Side-chain swaps in a minibinder against a Maribacter protein

The target is the protein required for attachment to host cells, from Maribacter.

Target sequence: MKKVGIWMDSKHAHIIRLAQEEETLETINSDIEFFNRTGTGGTRVKSGVTQDVTHERKYLEKEKAQFKNYFNSIAEAVVDCDELMIFGPADINEKFKKELSEHRKSLFGKLKAVEKADSMTENQTKAYVRNYFRHK

Starting binder sequence: HHHQPTEEERTENLSPDLEWDYLVIYLTVENYAEKYGLSEAQKKQMRIEMMTMVKREAAKEEAASGGAAAAQ

Computed backbone of the complex, before any changes:
Amino acid sequence: MKKVGIWMDSKHAHIIRLAQEEETLETINSDIEFFNRTGTGGTRVKSGVTQDVTHERKYLEKEKAQFKNYFNSIAEAVVDCDELMIFGPADINEKFKKELSEHRKSLFGKLKAVEKADSMTENQTKAYVRNYFRHK
Amino acid sequence: HHHQPTEEERTENLSPDLEWDYLVIYLTVENYAEKYGLSEAQKKQMRIEMMTMVKREAAKEEAASGGAAAAQ
């Protein structure tokens, strides 16, 4: 009877757990720092990105590792659920769904829905999950 | 998977590393655009350049490990 909804994007995963008469929220933050140059204009984008893109590959590898750790932390936090739903930006949701289907088949079998949703407040997030599961 | 690197796999179902590269490039460009106010054209150009680098690196890796299979 552990029903779980996850709102997630590249920076935060908000995990709403509904268990009998209790509702809890847990947030997992990613440690991902995206490549950027603080205080520098967009000159790299306009004038010489080809050479800089080659030198930027090491940042992409670092970010990939951070995403994999982030997804693993989320999956571990909800591994004991009976029913799972995911919502948020479609790009992140679809990648997480695919990772579950390939590497966490038991948890994937509990996934009921993946829904596109924009950023929302914590209270809106809780309400979204409650409304999803009230049809059960 | 090394036994099945095809044109279709590279265009439709990318290797796991290329799928991660695609996602990370998309998010990196969106984050950069927020900080520096990039136009849609600038975002598109940046994504193209970063994907070109990733595809070039993937081709080099395939030539080193899978190129012998493709030559046969």

All structures and binding effects described here are computed predictions, not measurements.

(1) For this binder, Leu23→Phe is predicted to help binding. Leu23, in the binder's second helix, rests against the target's Ile92 and Lys95. Phenylalanine keeps those neighbours and also reaches the target's Phe67 and Phe71. The larger ring probably fills this hydrophobic patch better, outweighing losses elsewhere that include the salt bridge from binder Glu19 to target Lys95. This variant becomes the template, the design on which further swaps are made.

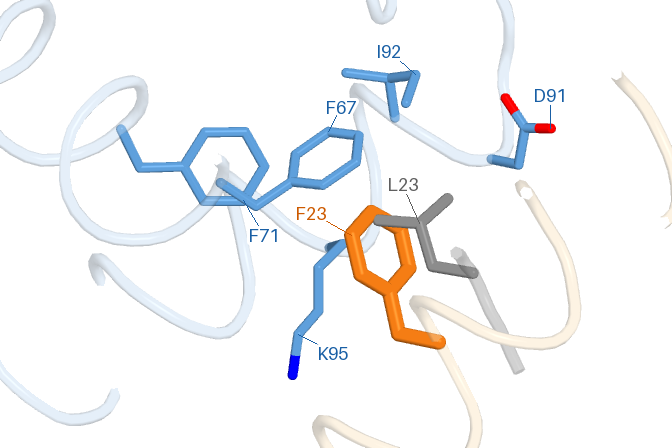
Leu23→Phe, with the old side chain gray, the new one orange, and target Phe67, Phe71, Asp91, Ile92 and Lys95 blue. Only one of the repeated predictions is pictured each time, with dashes for its possible hydrogen bonds; a bond that most other predictions lack is treated as absent in the text.

(2) The Phe23→Glu variant is expected to bind the target worse than the template does. Glutamate stays against target Lys95 and forms a salt bridge with Lys98, but it gives up Phe67, Phe71 and Ile92, and the binder shifts on the target. An ion pair is apparently a poor trade for an aromatic ring among nonpolar side chains. Phe23 stays.

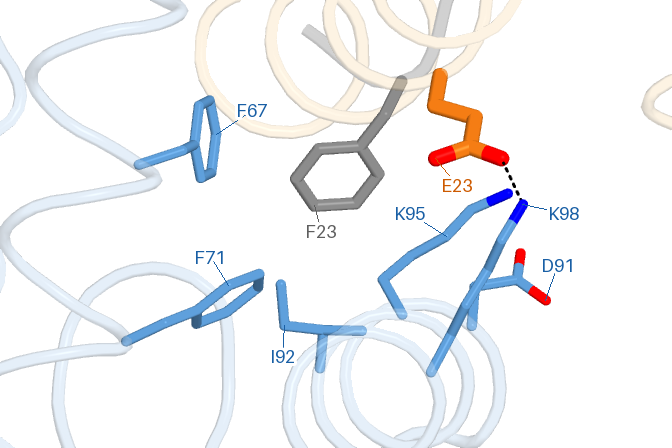
Phe23→Glu beside target Phe67, Phe71, Ile92, Lys95 and Lys98.

(3) Should Asn31→His be made, predicted recognition of the target remains about the same. Either side chain, farther along the second helix, lies against target Phe34. Hydrogen bonds appear from binder Tyr26 to target Asp91 and from binder Tyr32 to the backbone of target Arg37, without a clear benefit. The template keeps Asn31.

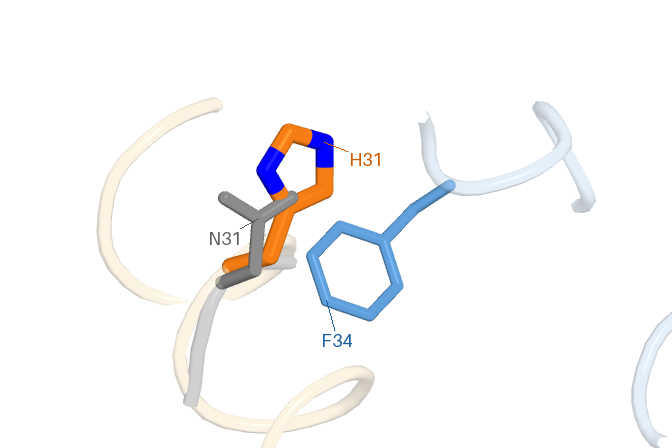
Asn31→His beside target Phe34, with the old binder laid onto the new pose.

(4) With Tyr26→Arg, computed affinity is higher than the template's. The second-helix tyrosine leans on target Asp91, whereas arginine has no stable partner in this model, and binder Asp17 loses its salt bridge to target Lys68. These contacts do not explain the gain, although a positive charge may suit the surroundings of the acidic Asp91. Arg26 is carried forward.

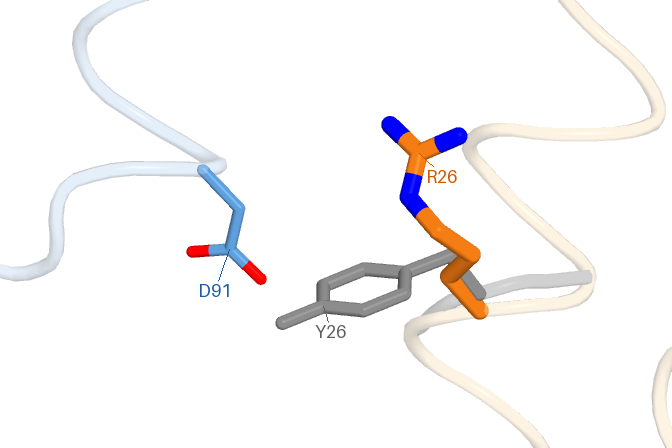
Tyr26→Arg near target Asp91.

(5) Against the target, the Tyr36→Asn variant is predicted to perform on par with the template. Tyr36, late in the second helix, only grazes target Thr43, and asparagine makes no lasting contact. The ring seems to contribute little here. The template is unchanged.

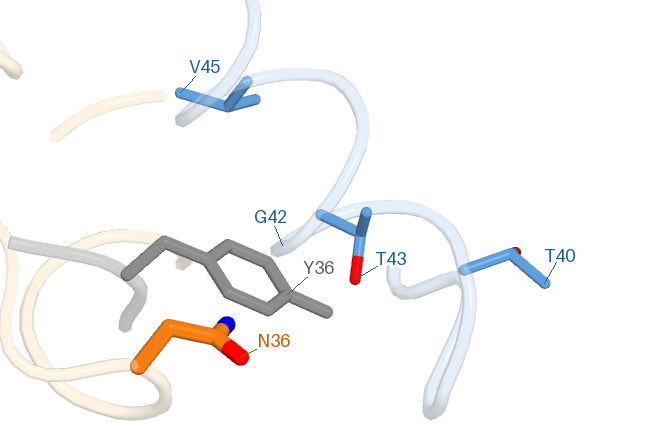
Tyr36→Asn with target Thr40, Gly42, Thr43 and Val45.

(6) Trp20→Glu is strongly unfavorable for modelled binding. From early in the second helix, tryptophan touches the target's Lys64, Phe67, Lys68, Phe71, Lys95 and Glu99, and hydrogen-bonds to Glu99. Glutamate retains only contact with Lys64 and a salt bridge to Lys68. The likely cost is the broad indole ring, which can cover both aromatic groups and the hydrocarbon stems of lysines. New packing elsewhere does not compensate, and Trp20 stays.

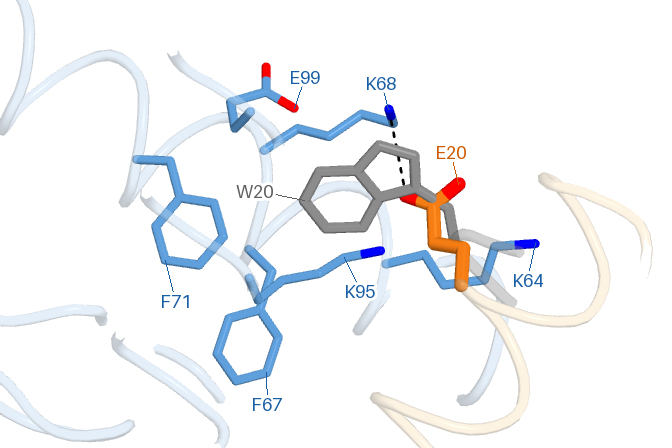
Trp20→Glu among target Lys64, Phe67, Lys68, Phe71, Lys95 and Glu99.

(7) For this binder, Tyr32→Gln is predicted to be roughly neutral for binding. The second-helix tyrosine just brushes target Asn36, and glutamine makes similarly faint contact with the loop residues Phe35, Asn36 and Arg37. Exchanging one loose fit for another seems to matter little. The swap is not kept.

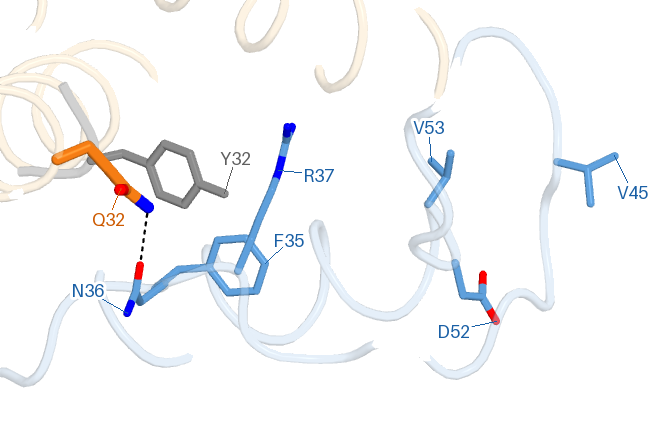
Tyr32→Gln with target Phe35, Asn36, Arg37, Val45, Asp52 and Val53.

(8) The Tyr36→Gly variant is expected to bind worse than the template. The light touch on target Thr43 disappears and the binder changes its placement. Asparagine loses the same contact without penalty, so that loss is an unlikely cause. More plausibly, glycine's flexible backbone loosens this end of the helix. Tyr36 remains.

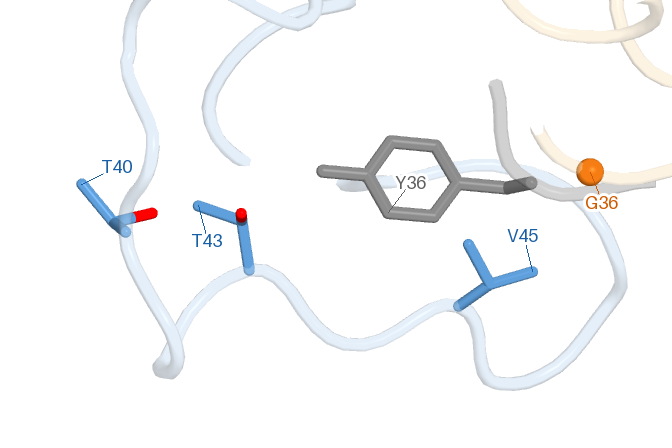
Tyr36→Gly with target Thr40, Thr43 and Val45.

(9) Should Ile25→Ala be made, recognition of the target is predicted to deteriorate. Isoleucine extends from the second helix to sit against target Leu60, which alanine's methyl group scarcely reaches. Binder Val24 picks up contact with Leu60, but this apparently cannot replace the larger hydrophobic side chain. The template keeps Ile25.

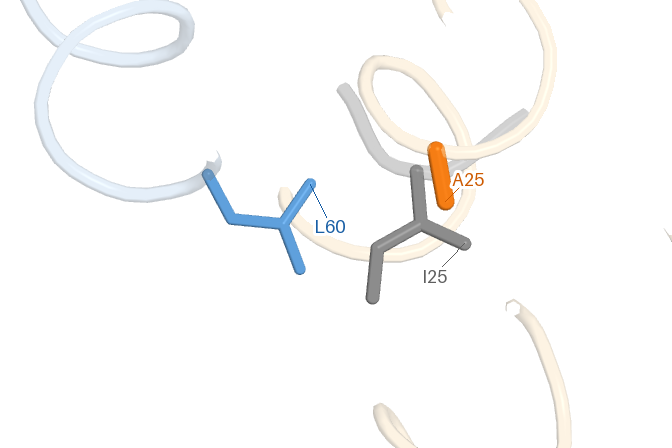
Ile25→Ala opposite target Leu60.

(10) With Leu27→Met, computed affinity rises above the template's. In the middle of the second helix, leucine contacts the target's Phe34, Phe67 and Ile92, while methionine contacts Phe67 and Asp91. An unbranched, flexible chain may settle more easily where nonpolar and polar surfaces meet, though the contacts alone do not account for the gain. Met27 joins the template.

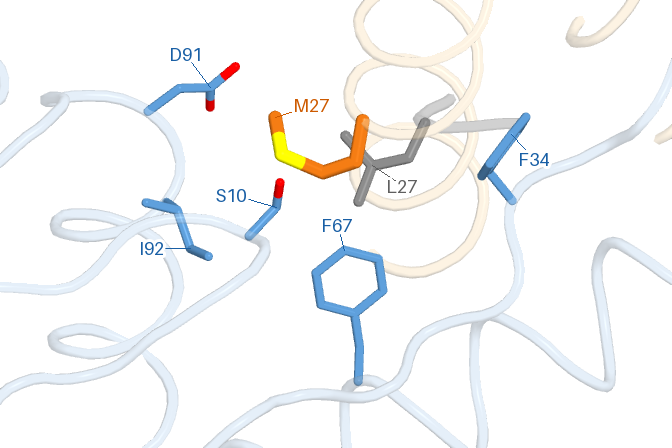
Leu27→Met among target Ser10, Phe34, Phe67, Asp91 and Ile92.

(11) The Asn31→His variant, now made with Arg26 and Met27 present, is predicted to perform on par with the template. Histidine again takes over asparagine's contact with target Phe34, and binder Tyr32 gains a hydrogen bond to the backbone of target Phe35. The swap is not carried forward from this variant.

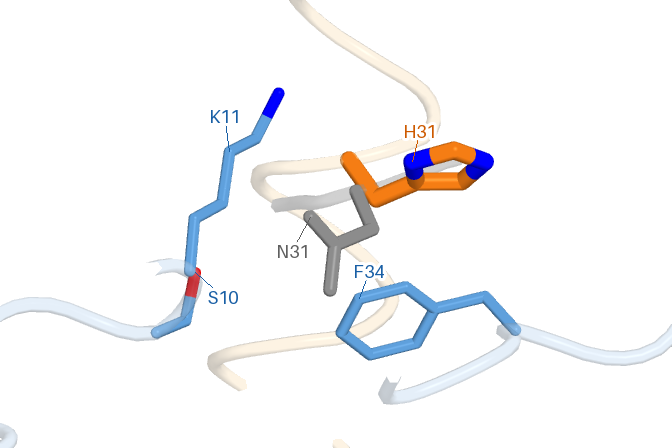
Asn31→His with target Ser10, Lys11 and Phe34.

(12) Asn31→His together with Tyr32→Asn is favorable for modelled binding. His31 keeps the contact with target Phe34 and adds a hydrogen bond to Asn36. Where Tyr32 lay against target Arg37, Asn32 hydrogen-bonds to the backbone of Phe35 and Arg37. Binder Lys35 also meets target Asn36, while binder Glu49 and Met50 engage target Arg37 through a salt bridge and packing, respectively. A short amide may let this loop fit more closely against the binder. His31 alone is neutral, but Asn32 is never tested alone, so the gain could come from Asn32 or from the combination. Both enter the template.

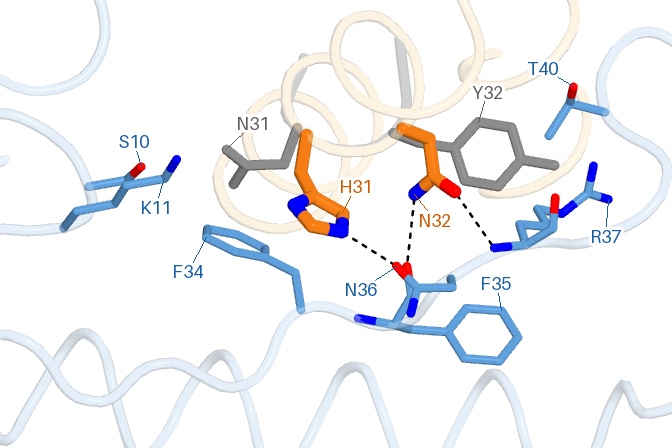
Asn31→His and Tyr32→Asn along target Phe34, Phe35, Asn36, Arg37 and Thr40.

(13) For this binder, Asp17→His is predicted to hinder binding. Asp17, near the start of the second helix, only skims target Lys64, and histidine finds no steady partner. Target Arg57 loses its contacts with binder Asp21 and Val54 while pairing with Glu61, and binder Glu19 comes close to the like-charged target Glu102. Either this rearrangement or the loss of negative charge near the target's lysines could be responsible. Asp17 stays.

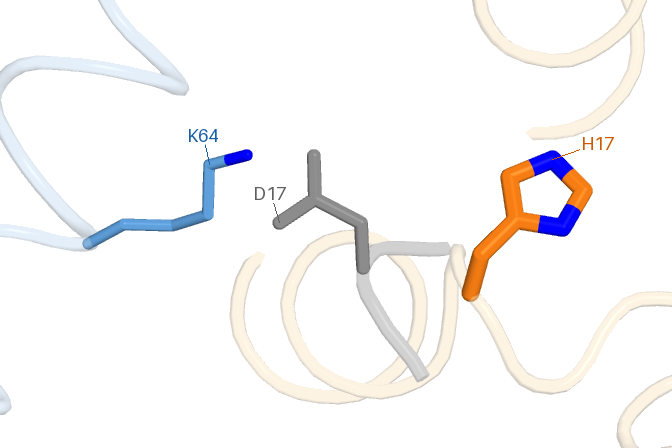
Asp17→His near target Lys64.

(14) The Ala58→His variant is expected to bind about as well as the template. Alanine, in the third helix, has no regular contact with the target, and histidine only just reaches Arg57. That target arginine again exchanges binder Asp21 and Val54 for Glu61, suggesting that this exchange alone does not explain the previous variant's decline. The template keeps Ala58.

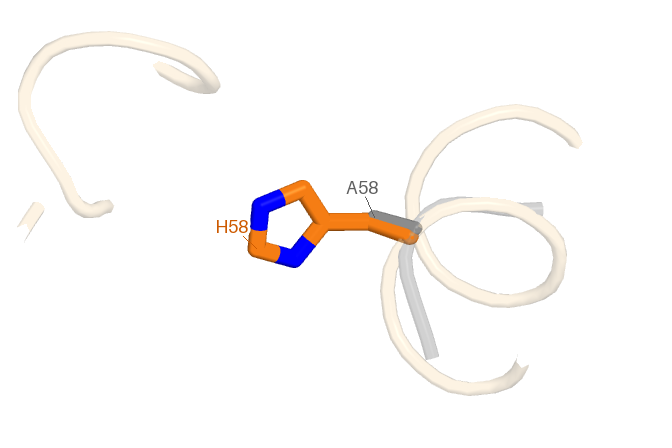
Ala58→His, with no target residue close enough to be drawn.

(15) Should Met27→Gln be made, predicted recognition continues essentially unaltered. In the current template, methionine touches the target's Phe34, Phe67 and Asp91. Glutamine keeps both aromatic neighbours, adds Ile92 and hydrogen-bonds to Asp91. That bond may offset the cost of placing a polar amide beside nonpolar groups. Met27 is retained.

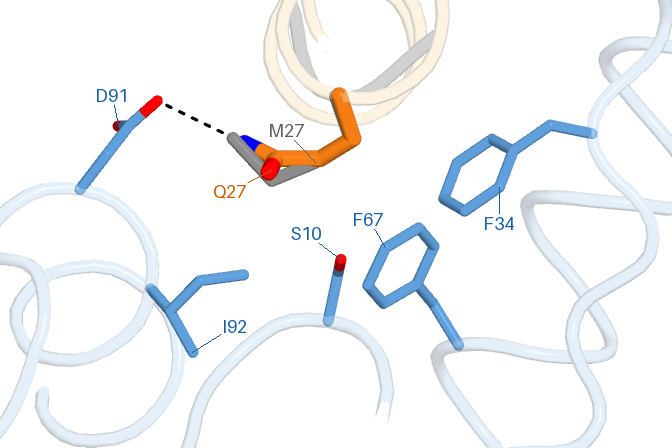
Met27→Gln among target Ser10, Phe34, Phe67, Asp91 and Ile92.

(16) Against the target, the Met27→His variant is predicted to perform on par with the template. Like glutamine, histidine preserves methionine's contacts with target Phe34 and Phe67, reaches Ile92 and hydrogen-bonds to Asp91. The site seems to accept quite different shapes that can meet both the aromatic rings and the aspartate. Met27 stays.

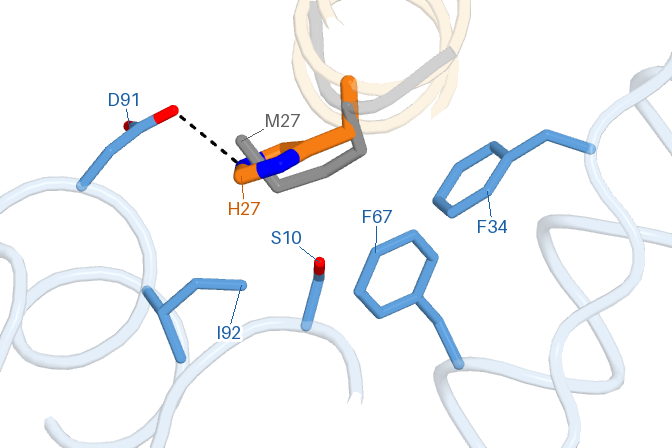
Met27→His among target Ser10, Phe34, Phe67, Asp91 and Ile92.

The best design overall is variant 12, which carries Leu23→Phe, Tyr26→Arg, Leu27→Met, Asn31→His and Tyr32→Asn. It is predicted to bind far better than the starting design, and its interface is modelled with confidence.

Final binder sequence: HHHQPTEEERTENLSPDLEWDYFVIRMTVEHNAEKYGLSEAQKKQMRIEMMTMVKREAAKEEAASGGAAAAQ

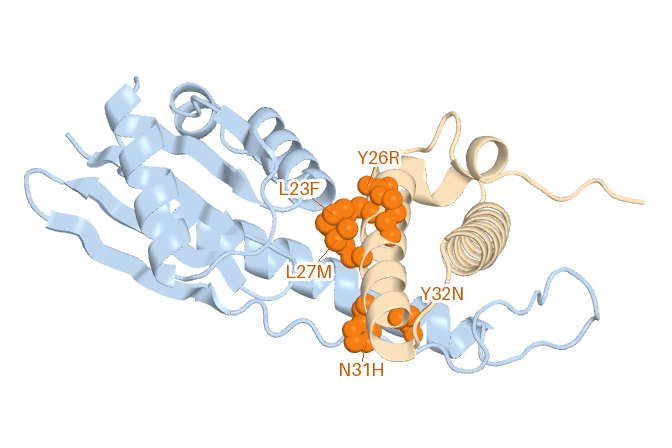
The whole final complex, with the target pale blue, the binder pale orange, and side chains that differ from the start as orange spheres.

For this target, the predictions favor an interface carried by the binder's second helix, with large aromatic side chains at positions 20 and 23 against target Phe67 and Phe71. They also favor a substantial hydrophobic residue, such as isoleucine, at position 25 against target Leu60. At position 27, methionine is preferred to leucine, with glutamine and histidine doing about as well as methionine.

Around this core, the predictions favor polar partners. Binder His31 and Asn32 together hydrogen-bond to the target loop from Phe35 to Arg37. Arginine is preferred to tyrosine at position 26, and in the final model it forms a salt bridge with target Asp91. Acidic binder residues face the target's basic ones: Glu19 pairs with Lys98, Asp21 with Arg57 and Lys64, and Glu49 with Arg37, although no swap tests these directly.

The predictions argue against glutamate at binder position 23 and especially at 20, even though it gains a salt bridge. They also disfavor alanine at 25, histidine in place of Asp17, and glycine at 36. The last two show that a residue with little target contact can still matter to predicted binding.